The target is MimD, the effector subunit of propane 2-monooxygenase from an unclassified Arthrobacter.

Target sequence: MNEMVFGSGAGSSNMCGVTLMNNQNGYVVAEVMGRKPGVKLVEFPSMIRVDSTETLTFDFAEIGEELGQDFDQTDFEEIMSTHYGRMVHFDDRTMLFANPEEAAEYIGFDLMPVQP

Starting nanobody, numbered sequentially along the chain: QVQLVESGGGLVQTGGSLRLSCAASGRTSSLYEMGWFRQAPGKEREFVSSIRWISGTTFYANSVKGRFTISRDNAKNTVYLQMNSLKAEDTAVYYCAAALVDTVGPGDLRPNIYWGQGTQVTVSS

Predicted complex (target, then binder):
């Protein structure tokens, strides 16, 4: 089994990441995220790691479009086994922060979705 | 989970005052911020004012600074908006909003936002 390789800062823990199941949904999420700048993917026999030095945003509409069907928070939770970093769950996305202070900017009215 | 009940809306002349109230009930233990938004006919809902629940820090849209004052009573889970020097452009439905932040696990947060039904404010000359 290959060890995960981080592509940034030696001796720094300024990263965040998730471990996904290697099923259809997991591969689609990994493919969508892998197109984004600074995202590293590592595939293992039974899982996929998605890691970044920046904030990861798992946009459910974007994933659903790529998957060809609706994708929601329940679907994401079913494929995510572990994570590191500060995770914030919204109805339309899940965000994962390497820096917990940045997560605080997404709480309250300024950064929460407004539902007219 | 959380219900918001607004009161205090009505018809008032330009230059007049109104005080809006919004009481939160239900599961309010993770209340983070309460405030007011408004929506005039044919326009997008816009931010008016808010208050961080624990710290008491207040925020105001530029269009209402100096005229509106937000306050809270933590014991009653109630937020107030004192609206002075009212203008025709303040005419709108005013919505109470509450932002809660639930901790669902170590390092995992779930923010939620709840809305009231709205109360009409009409400012006429």
């Amino acid at each position: 089994m290959n060890e995960m390789v981080f592509g940034s800062g030696a001796g720094s823990s300024n990263m965040c990441g998730v471990t996904l199941m290697n099923n259809q949904n997991g591969y689609v999420v990994a493919e969508v995220m892998g197109r984004k700048p600074g995202v590293k993917l590592v595939e293992f026999p039974s899982m996929i790691r998605v890691d970044s030095t920046e904030t990861l945003t798992f946009d459910f509409a974007e994933i659903g479009e790529e998957l060809g069907q609706d994708f929601d928070q329940t679907d994401f939770e079913e494929i995510m086994s572990t994570h590191y970093g500060r995770m914030v769950h919204f109805d339309d996305r899940t965000m994962l922060f390497a820096n917990p202070e940045e997560a605080a900017e997404y709480i309250g009215f300024d950064l929460m979705p407004v539902q007219p | 989970q959380v219900q918001l009940v607004e009161s205090g809306g009505g018809l008032v002349q330009t230059g007049g005052s109104l005080r809006l109230s919004c009481a939160a009930s239900g599961r309010t233990s993770s209340l983070y911020e309460m405030g007011w938004f408004r929506q005039a006919p044919g326009k997008e809902r816009e931010f008016v004012s808010s208050i961080r629940w624990i710290s008491g820090t207040t925020f105001y849209a530029n269009s209402v600074k100096g005229r509106f004052t937000i306050s809270r009573d933590n014991a009653k889970n109630t937020v107030y908006l004192q609206m002075n020097s009212l203008k025709a452009e303040d005419t709108a439905v005013y919505y109470c909003a509450a932002a809660l932040v639930d901790t669902v696990g170590p390092g995992d947060l779930r923010p939620n936002i709840y809305w009231g039904q709205g109360t009409q404010v009409t400012v006429s000359s």

Nothing was measured in a lab, so every structure and effect described here is a computed prediction.

## Design 1: positions 97, 98 and 99

Swapping Ala97Tyr, Ala98Leu and Ala99Phe into CDR3 gave a far poorer predicted binder than the starting baseline. Ala97 and Ala99 had rested against target Phe109, and Ala99 also against target Gly108, while Ala98 only grazed Phe109. The variant had no reliable pose, perhaps because so much added bulk crowded the target's ring.

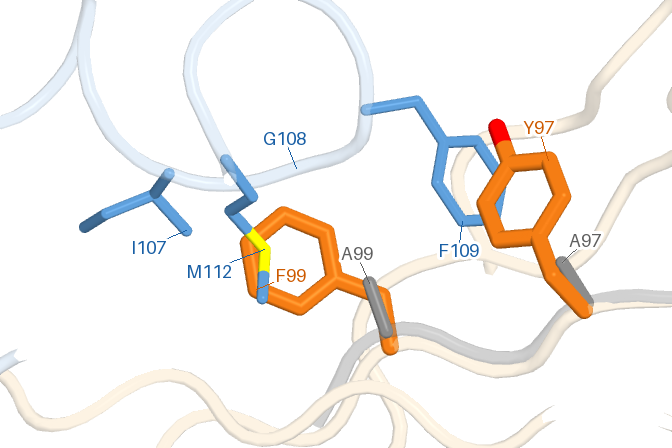
Ala97Tyr and Ala99Phe laid onto the earlier pose near target Gly108 and Phe109, with old side chains gray, new ones orange and target residues blue. Throughout, dashed lines are the polar contacts of just the one model drawn; the description keeps to bonds found in a majority of the models.

## Design 2: positions 33 and 108

With Glu33Gly and Asp108Ser, predicted affinity decreased. Glu33 in CDR1 had packed against target Phe109 and hydrogen-bonded to its backbone. Asp108 in CDR3 had hydrogen-bonded to target His83 and touched Met87 and His89. Shortening either could have cost a polar anchor, but the new placement was too uncertain to tell.

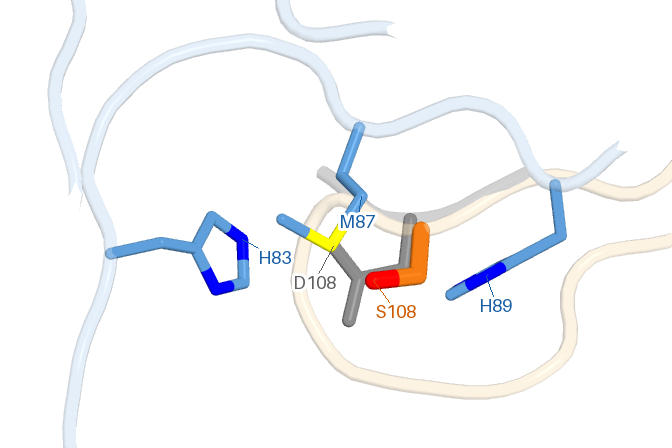
Asp108Ser beside target His83, Met87 and His89.

## Design 3: position 111

Pro111Asp alone made the modelled interaction much weaker. This CDR3 proline had lain against target Val88 and Phe90, and without it no convincing complex emerged. A charged carboxylate is costly to strip of water, so it probably suited this hydrophobic patch poorly.

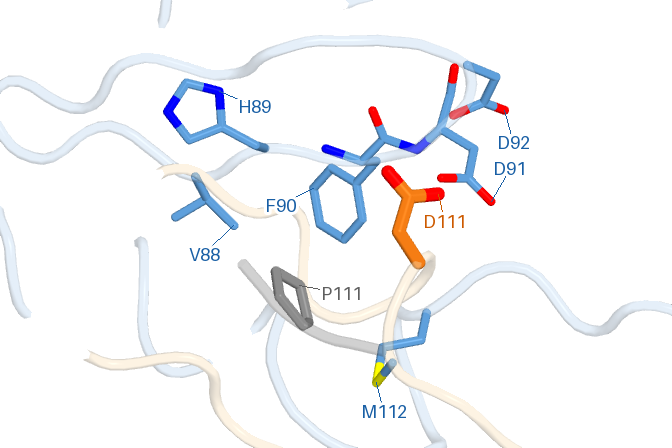
Pro111Asp laid onto the earlier pose near target Val88 and Phe90.

## Design 4: positions 98, 108 and 111

The design with Ala98Ile, Asp108Gln and Pro111Ser was predicted to bind far more weakly, and its position on the target was uncertain. Serine brought a small polar group to the patch at target Val88 and Phe90, a plausible cost. However, glutamine also replaced the partner of target His83, and isoleucine added bulk near target Phe109, so the cause stayed open.

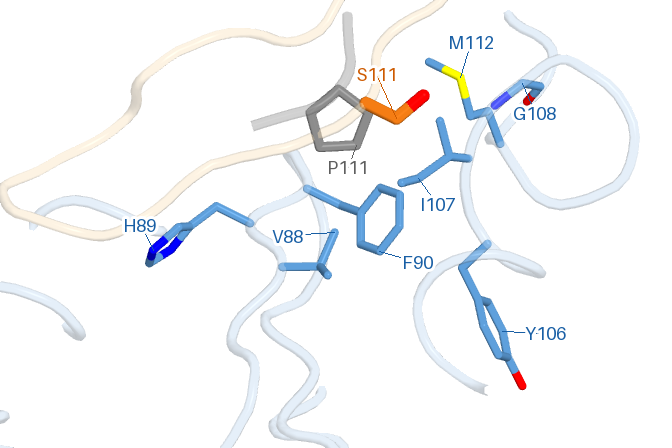
Pro111Ser laid onto the earlier pose near target Val88, Phe90 and Ile107.

## Design 5: position 101

Predicted affinity decreased sharply with Val101Tyr. The CDR3 valine had packed against target Ile107, whereas the tyrosine variant could not be placed with confidence. A long aromatic side chain may not have fitted where a compact one did.

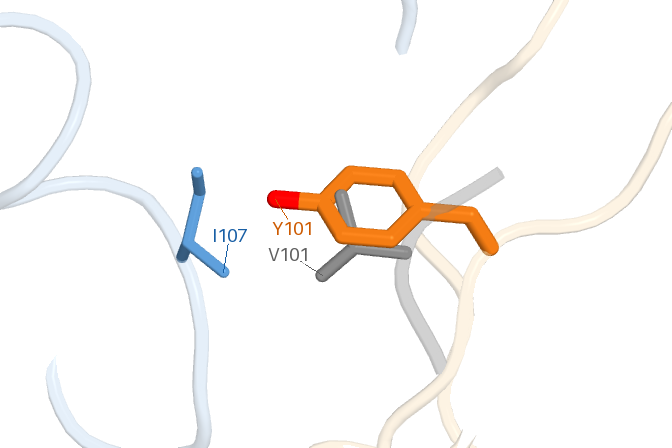
Val101Tyr laid onto the earlier pose beside target Ile107.

## Design 6: positions 50, 112 and 113

Ser50Ala, Asn112Ser and Ile113Phe produced a much poorer predicted binder. Ser50 in CDR2 and Ile113 in CDR3 had both touched target Phe109, and Ile113 also reached target Met112. Asn112 had no lasting contact. Reshaping the surroundings of Phe109 may have spoiled the fit, though no dependable pose showed how.

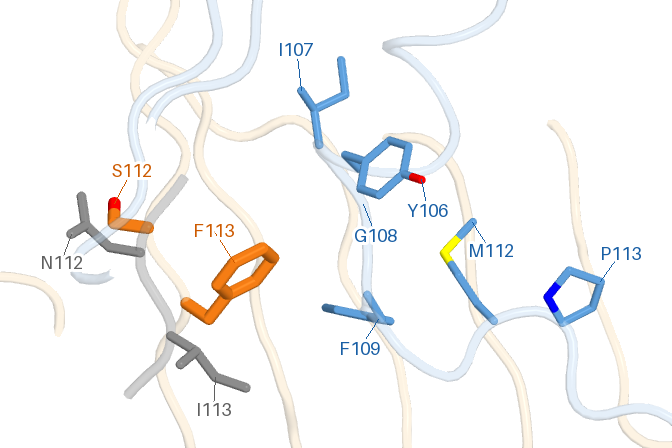
Asn112Ser and Ile113Phe near target Phe109 and Met112.

## Design 7: positions 104 and 110

The modelled interaction got much weaker with Val104Ser and Arg110Asn in CDR3. Val104 had only brushed target His89, and Arg110 had lightly touched target Gln73, Glu77, His89 and Asp91. The binding geometry became uncertain. Losing a positive charge near acidic residues might have mattered, but such faint contacts do not explain so large a drop.

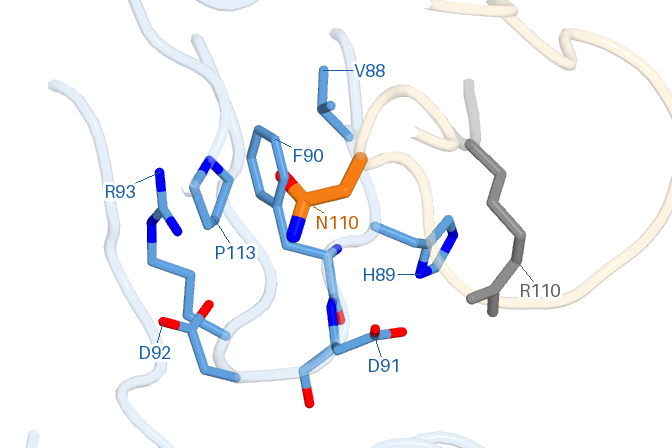
Arg110Asn laid onto the earlier pose near target His89 and Asp91.

## Design 8: positions 33 and 109

Glu33Phe with Leu109Met was predicted to bind much more weakly, with no trustworthy pose. Phenylalanine could not supply glutamate's side-chain hydrogen bond to the target's Phe109 backbone. Binder Leu109 had packed on target Arg86 and paired its backbone with target Met87 and His89. Methionine can in principle keep that pairing, making position 33 the likelier, though unproven, cause.

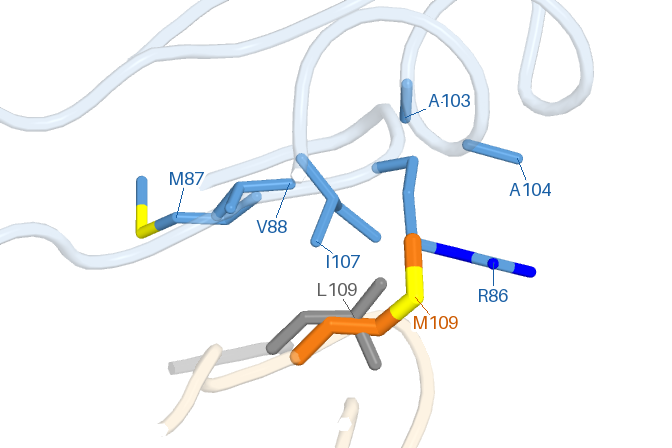
Leu109Met near target Arg86, Met87 and Val88.

## Design 9: positions 106, 107 and 111

Pro106Thr, Gly107Lys and Pro111Phe together decreased predicted affinity greatly. Pro106 had skimmed target His83, while the backbone of binder Gly107 had hydrogen-bonded to target Arg86 and Met87. No clear pose remained. Lysine's charge near that arginine, an oversized ring against target Val88 and Phe90, or an altered loop shape could each have contributed.

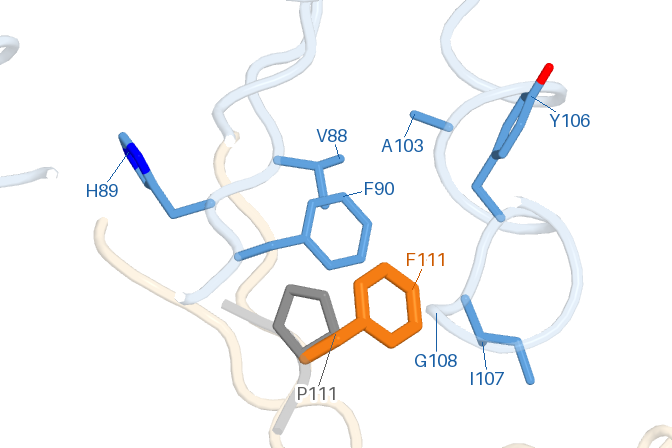
Pro111Phe near target Val88, Phe90 and Ile107.

## Design 10: positions 32, 101 and 108

Combining Tyr32Trp, Val101Phe and Asp108Gly yielded a far poorer predicted binder, without a credible placement. Tyr32 in CDR1 had packed on target Ile107 and Gly108, and Val101 on the same isoleucine. Larger rings may have crowded that spot, consistent with Val101Tyr, but glycine also removed the side chain that bonded to target His83.

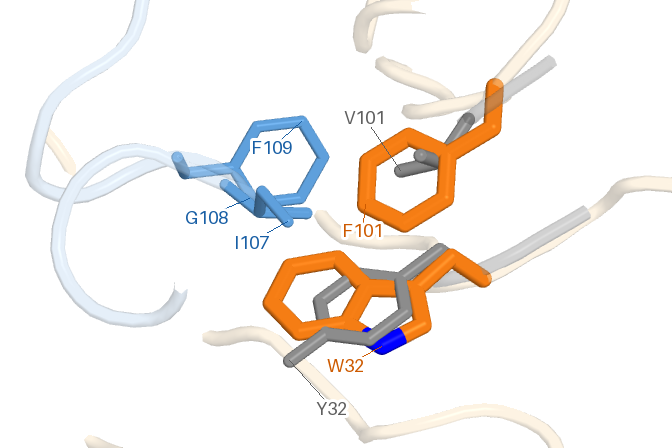
Tyr32Trp and Val101Phe laid onto the earlier pose near target Ile107 and Gly108.

## Design 11: positions 32, 108 and 113

After Tyr32Asp, Asp108Asn and Ile113Pro, the modelled interaction was far weaker and its geometry unresolved. Aspartate put a charge where a ring had covered target Ile107, and proline constrained the backbone where isoleucine had met target Phe109 and Met112. Either seems more disruptive than asparagine beside target His83, but the swaps were not separated.

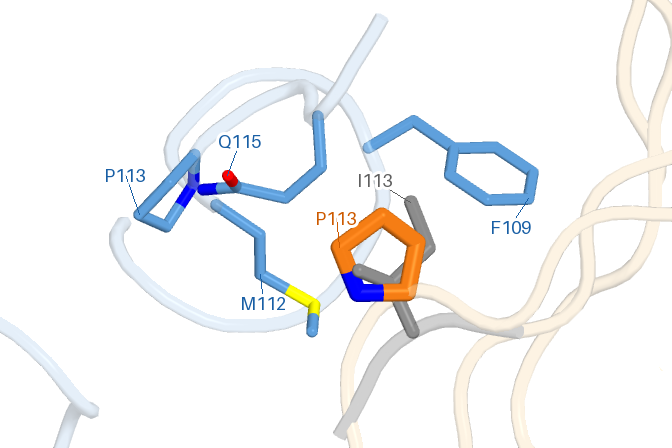
Ile113Pro laid onto the earlier pose near target Phe109 and Met112.

## Design 12: positions 33, 98 and 109

Predicted affinity decreased steeply with Glu33Lys, Ala98Thr and Leu109Arg. Lysine reversed the charge of the group that had bonded to the target's Phe109 backbone, threonine enlarged a marginal contact there, and arginine replaced a leucine lying against the positive target Arg86. Both new charges were plausible liabilities, although the pose was too doubtful to check.

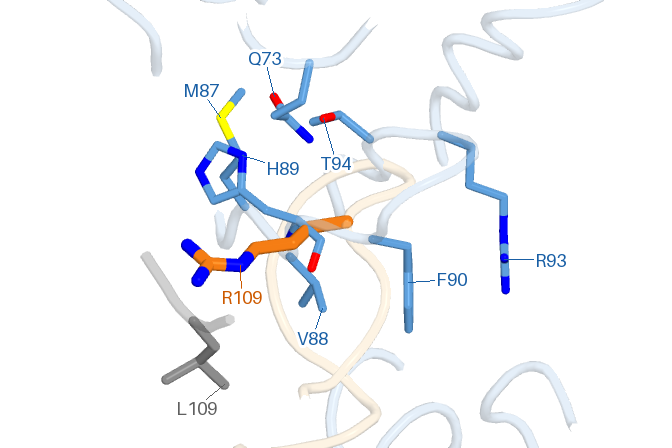
Leu109Arg laid onto the earlier pose near target Met87, Val88 and His89.

## Design 13: positions 98, 108 and 112

The design carrying Ala98Ile, Asp108Tyr and Asn112Met was predicted to bind much more weakly and lacked a settled pose. Tyrosine may have been too large for aspartate's place among target His83, Met87 and His89, though the other swaps could also have disturbed CDR3. The starting nanobody was still the baseline.

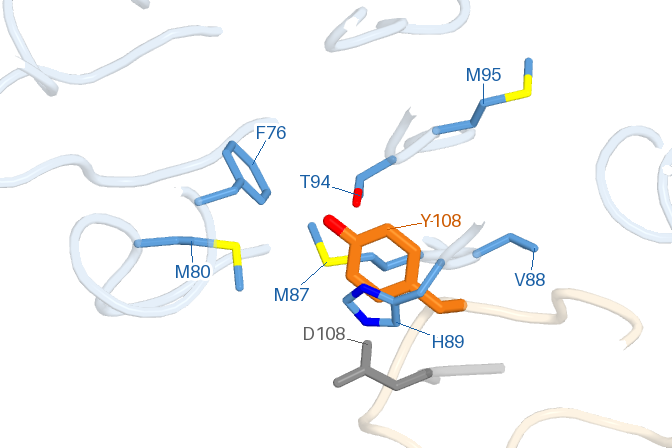
Asp108Tyr laid onto the earlier pose near target Met87 and His89.

## Design 14: position 59

Phe59Arg in CDR2 gave a better predicted binder. The phenylalanine had made no consistent contact, whereas arginine formed a salt bridge with target Asp110. Binder Arg110 also came to pack on target His89. As the only swap, Phe59Arg accounted for the gain, most likely by pairing opposite charges right beside target Phe109. This design became the baseline.

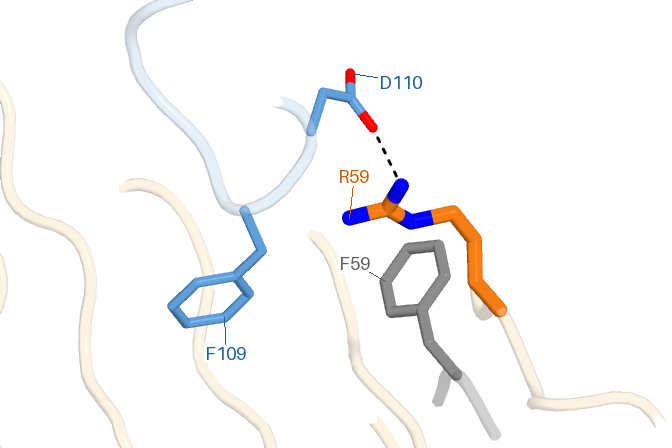
Phe59Arg beside target Phe109 and Asp110.

## Design 15: positions 99, 107 and 108

Adding Ala99Ile, Gly107Ala and Asp108Thr increased predicted affinity, and all were carried forward. Ile99 kept alanine's contacts with target Gly108 and Phe109 while offering more hydrophobic surface. Binder Ala107 kept its backbone pairing with target Met87 and regained the hydrogen bond to target Arg86, missing in the baseline.

Asp108 had by then only skimmed target His83, Met87 and His89. Thr108 hydrogen-bonded to His83 and packed on the other two, as suits a side chain with both a hydroxyl and a methyl group. Elsewhere, binder Pro111 and Ile113 reached target Met112, while binder Val101 left target Ile107 and binder Leu109 left target Val88. No single swap could be credited.

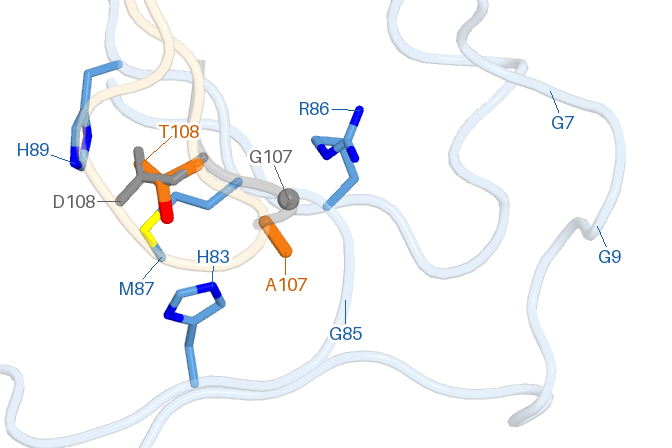
Gly107Ala and Asp108Thr near target His83, Arg86, Met87 and His89.

## Design 16: positions 103 and 111

With Thr103Ser and Pro111Val, the modelled interaction got stronger, giving a new baseline. Neither residue at 103 held a steady contact. Val111 kept proline's packing on target Phe90, Ile107 and Met112 and added a backbone hydrogen bond with target His89. It left target Val88, which binder Leu109 picked up.

Unlike proline, valine has a backbone NH to donate. So did the aspartate, serine and phenylalanine tried earlier, which suggests that a compact nonpolar side chain mattered too. A contribution from Thr103Ser could not be excluded.

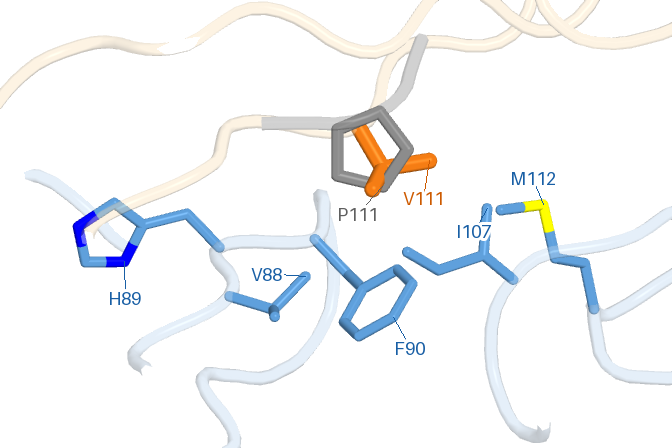
Pro111Val among target Val88, His89, Phe90, Ile107 and Met112.

## Design 17: positions 59 and 99

Arg59Phe and Ile99Ala, both returns to starting residues, made a poorer predicted binder, and the baseline stood. The salt bridge to target Asp110 vanished, mirroring design 14. Ala99 touched only target Phe109, where isoleucine had also reached Gly108 and Met112. The loss of the bridge might alone explain the drop, so isoleucine's own value remained unproven.

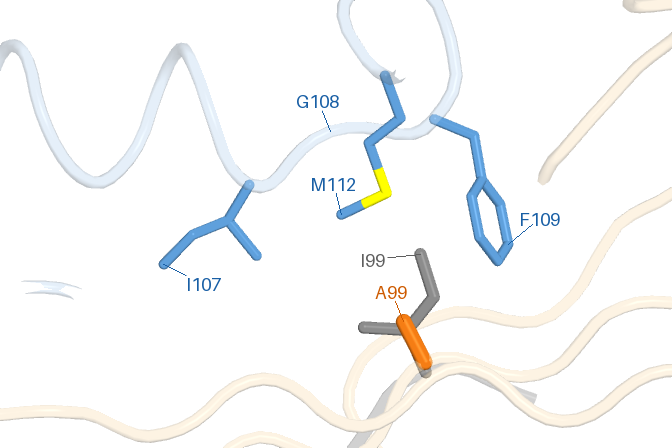
Ile99Ala near target Gly108, Phe109 and Met112.

## Design 18: positions 99, 110 and 113

Ile99Val, Arg110Leu and Ile113Asn gave a design predicted to bind more weakly, and were not kept. The shorter Val99 no longer reached target Met112, and polar Asn113 touched that methionine instead of target Phe109. Leu110 still packed on target His89, but binder Thr108 lost that contact and its hydrogen bond to target His83. Thinner hydrophobic packing and a loosened loop may both have contributed.

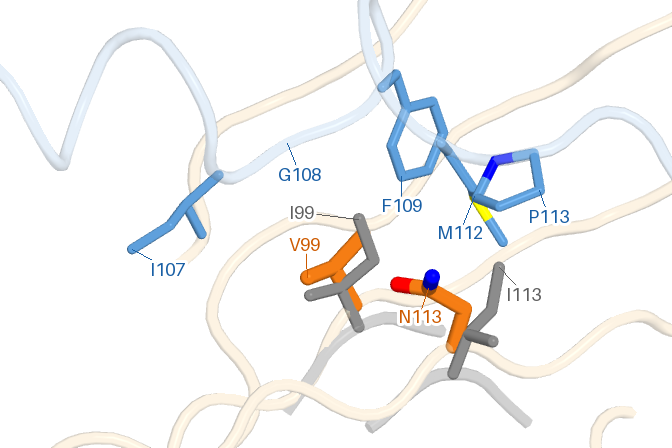
Ile99Val and Ile113Asn near target Phe109 and Met112.

## What the predictions favor

The best overall was design 16, a far better predicted binder than the start, with a confidently modelled interface. It carried Phe59Arg, Ala99Ile, Thr103Ser, Gly107Ala, Asp108Thr and Pro111Val.

Final sequence: QVQLVESGGGLVQTGGSLRLSCAASGRTSSLYEMGWFRQAPGKEREFVSSIRWISGTTRYANSVKGRFTISRDNAKNTVYLQMNSLKAEDTAVYYCAAILVDSVGPATLRVNIYWGQGTQVTVSS

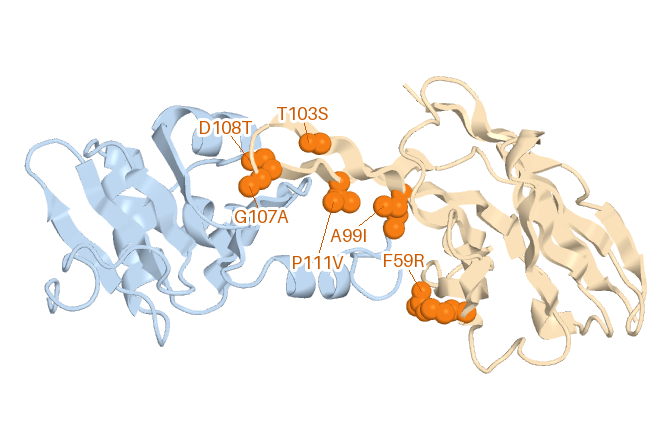
The final complex, with the target pale blue, the binder pale orange and side chains that differ from the start as orange spheres.

The predictions favor enclosing target Phe109 with the binder's framework rings Phe37 and Phe47, a small Ala97, and aliphatic Ile99 and Ile113. Around that core, they favor binder Glu33 bonding to the target's backbone, Tyr32 covering target Ile107, and a positive Arg59 pairing with target Asp110.

They also favor running CDR3 along the target's strand from Arg86 to His89, with backbone hydrogen bonds from binder Ala107, Leu109 and Val111. In the best model, a small hydroxyl-bearing Thr108 met target His83, and compact, nonpolar Val111 lay against target Phe90, Ile107 and Met112.

The clearest things to avoid, each shown by a lone swap, are aspartate at binder position 111 and tyrosine at 101. Combined swaps argue more tentatively against aromatic bulk at 97, 99, 108, 111 and 113, polar residues at 113, and giving up Glu33.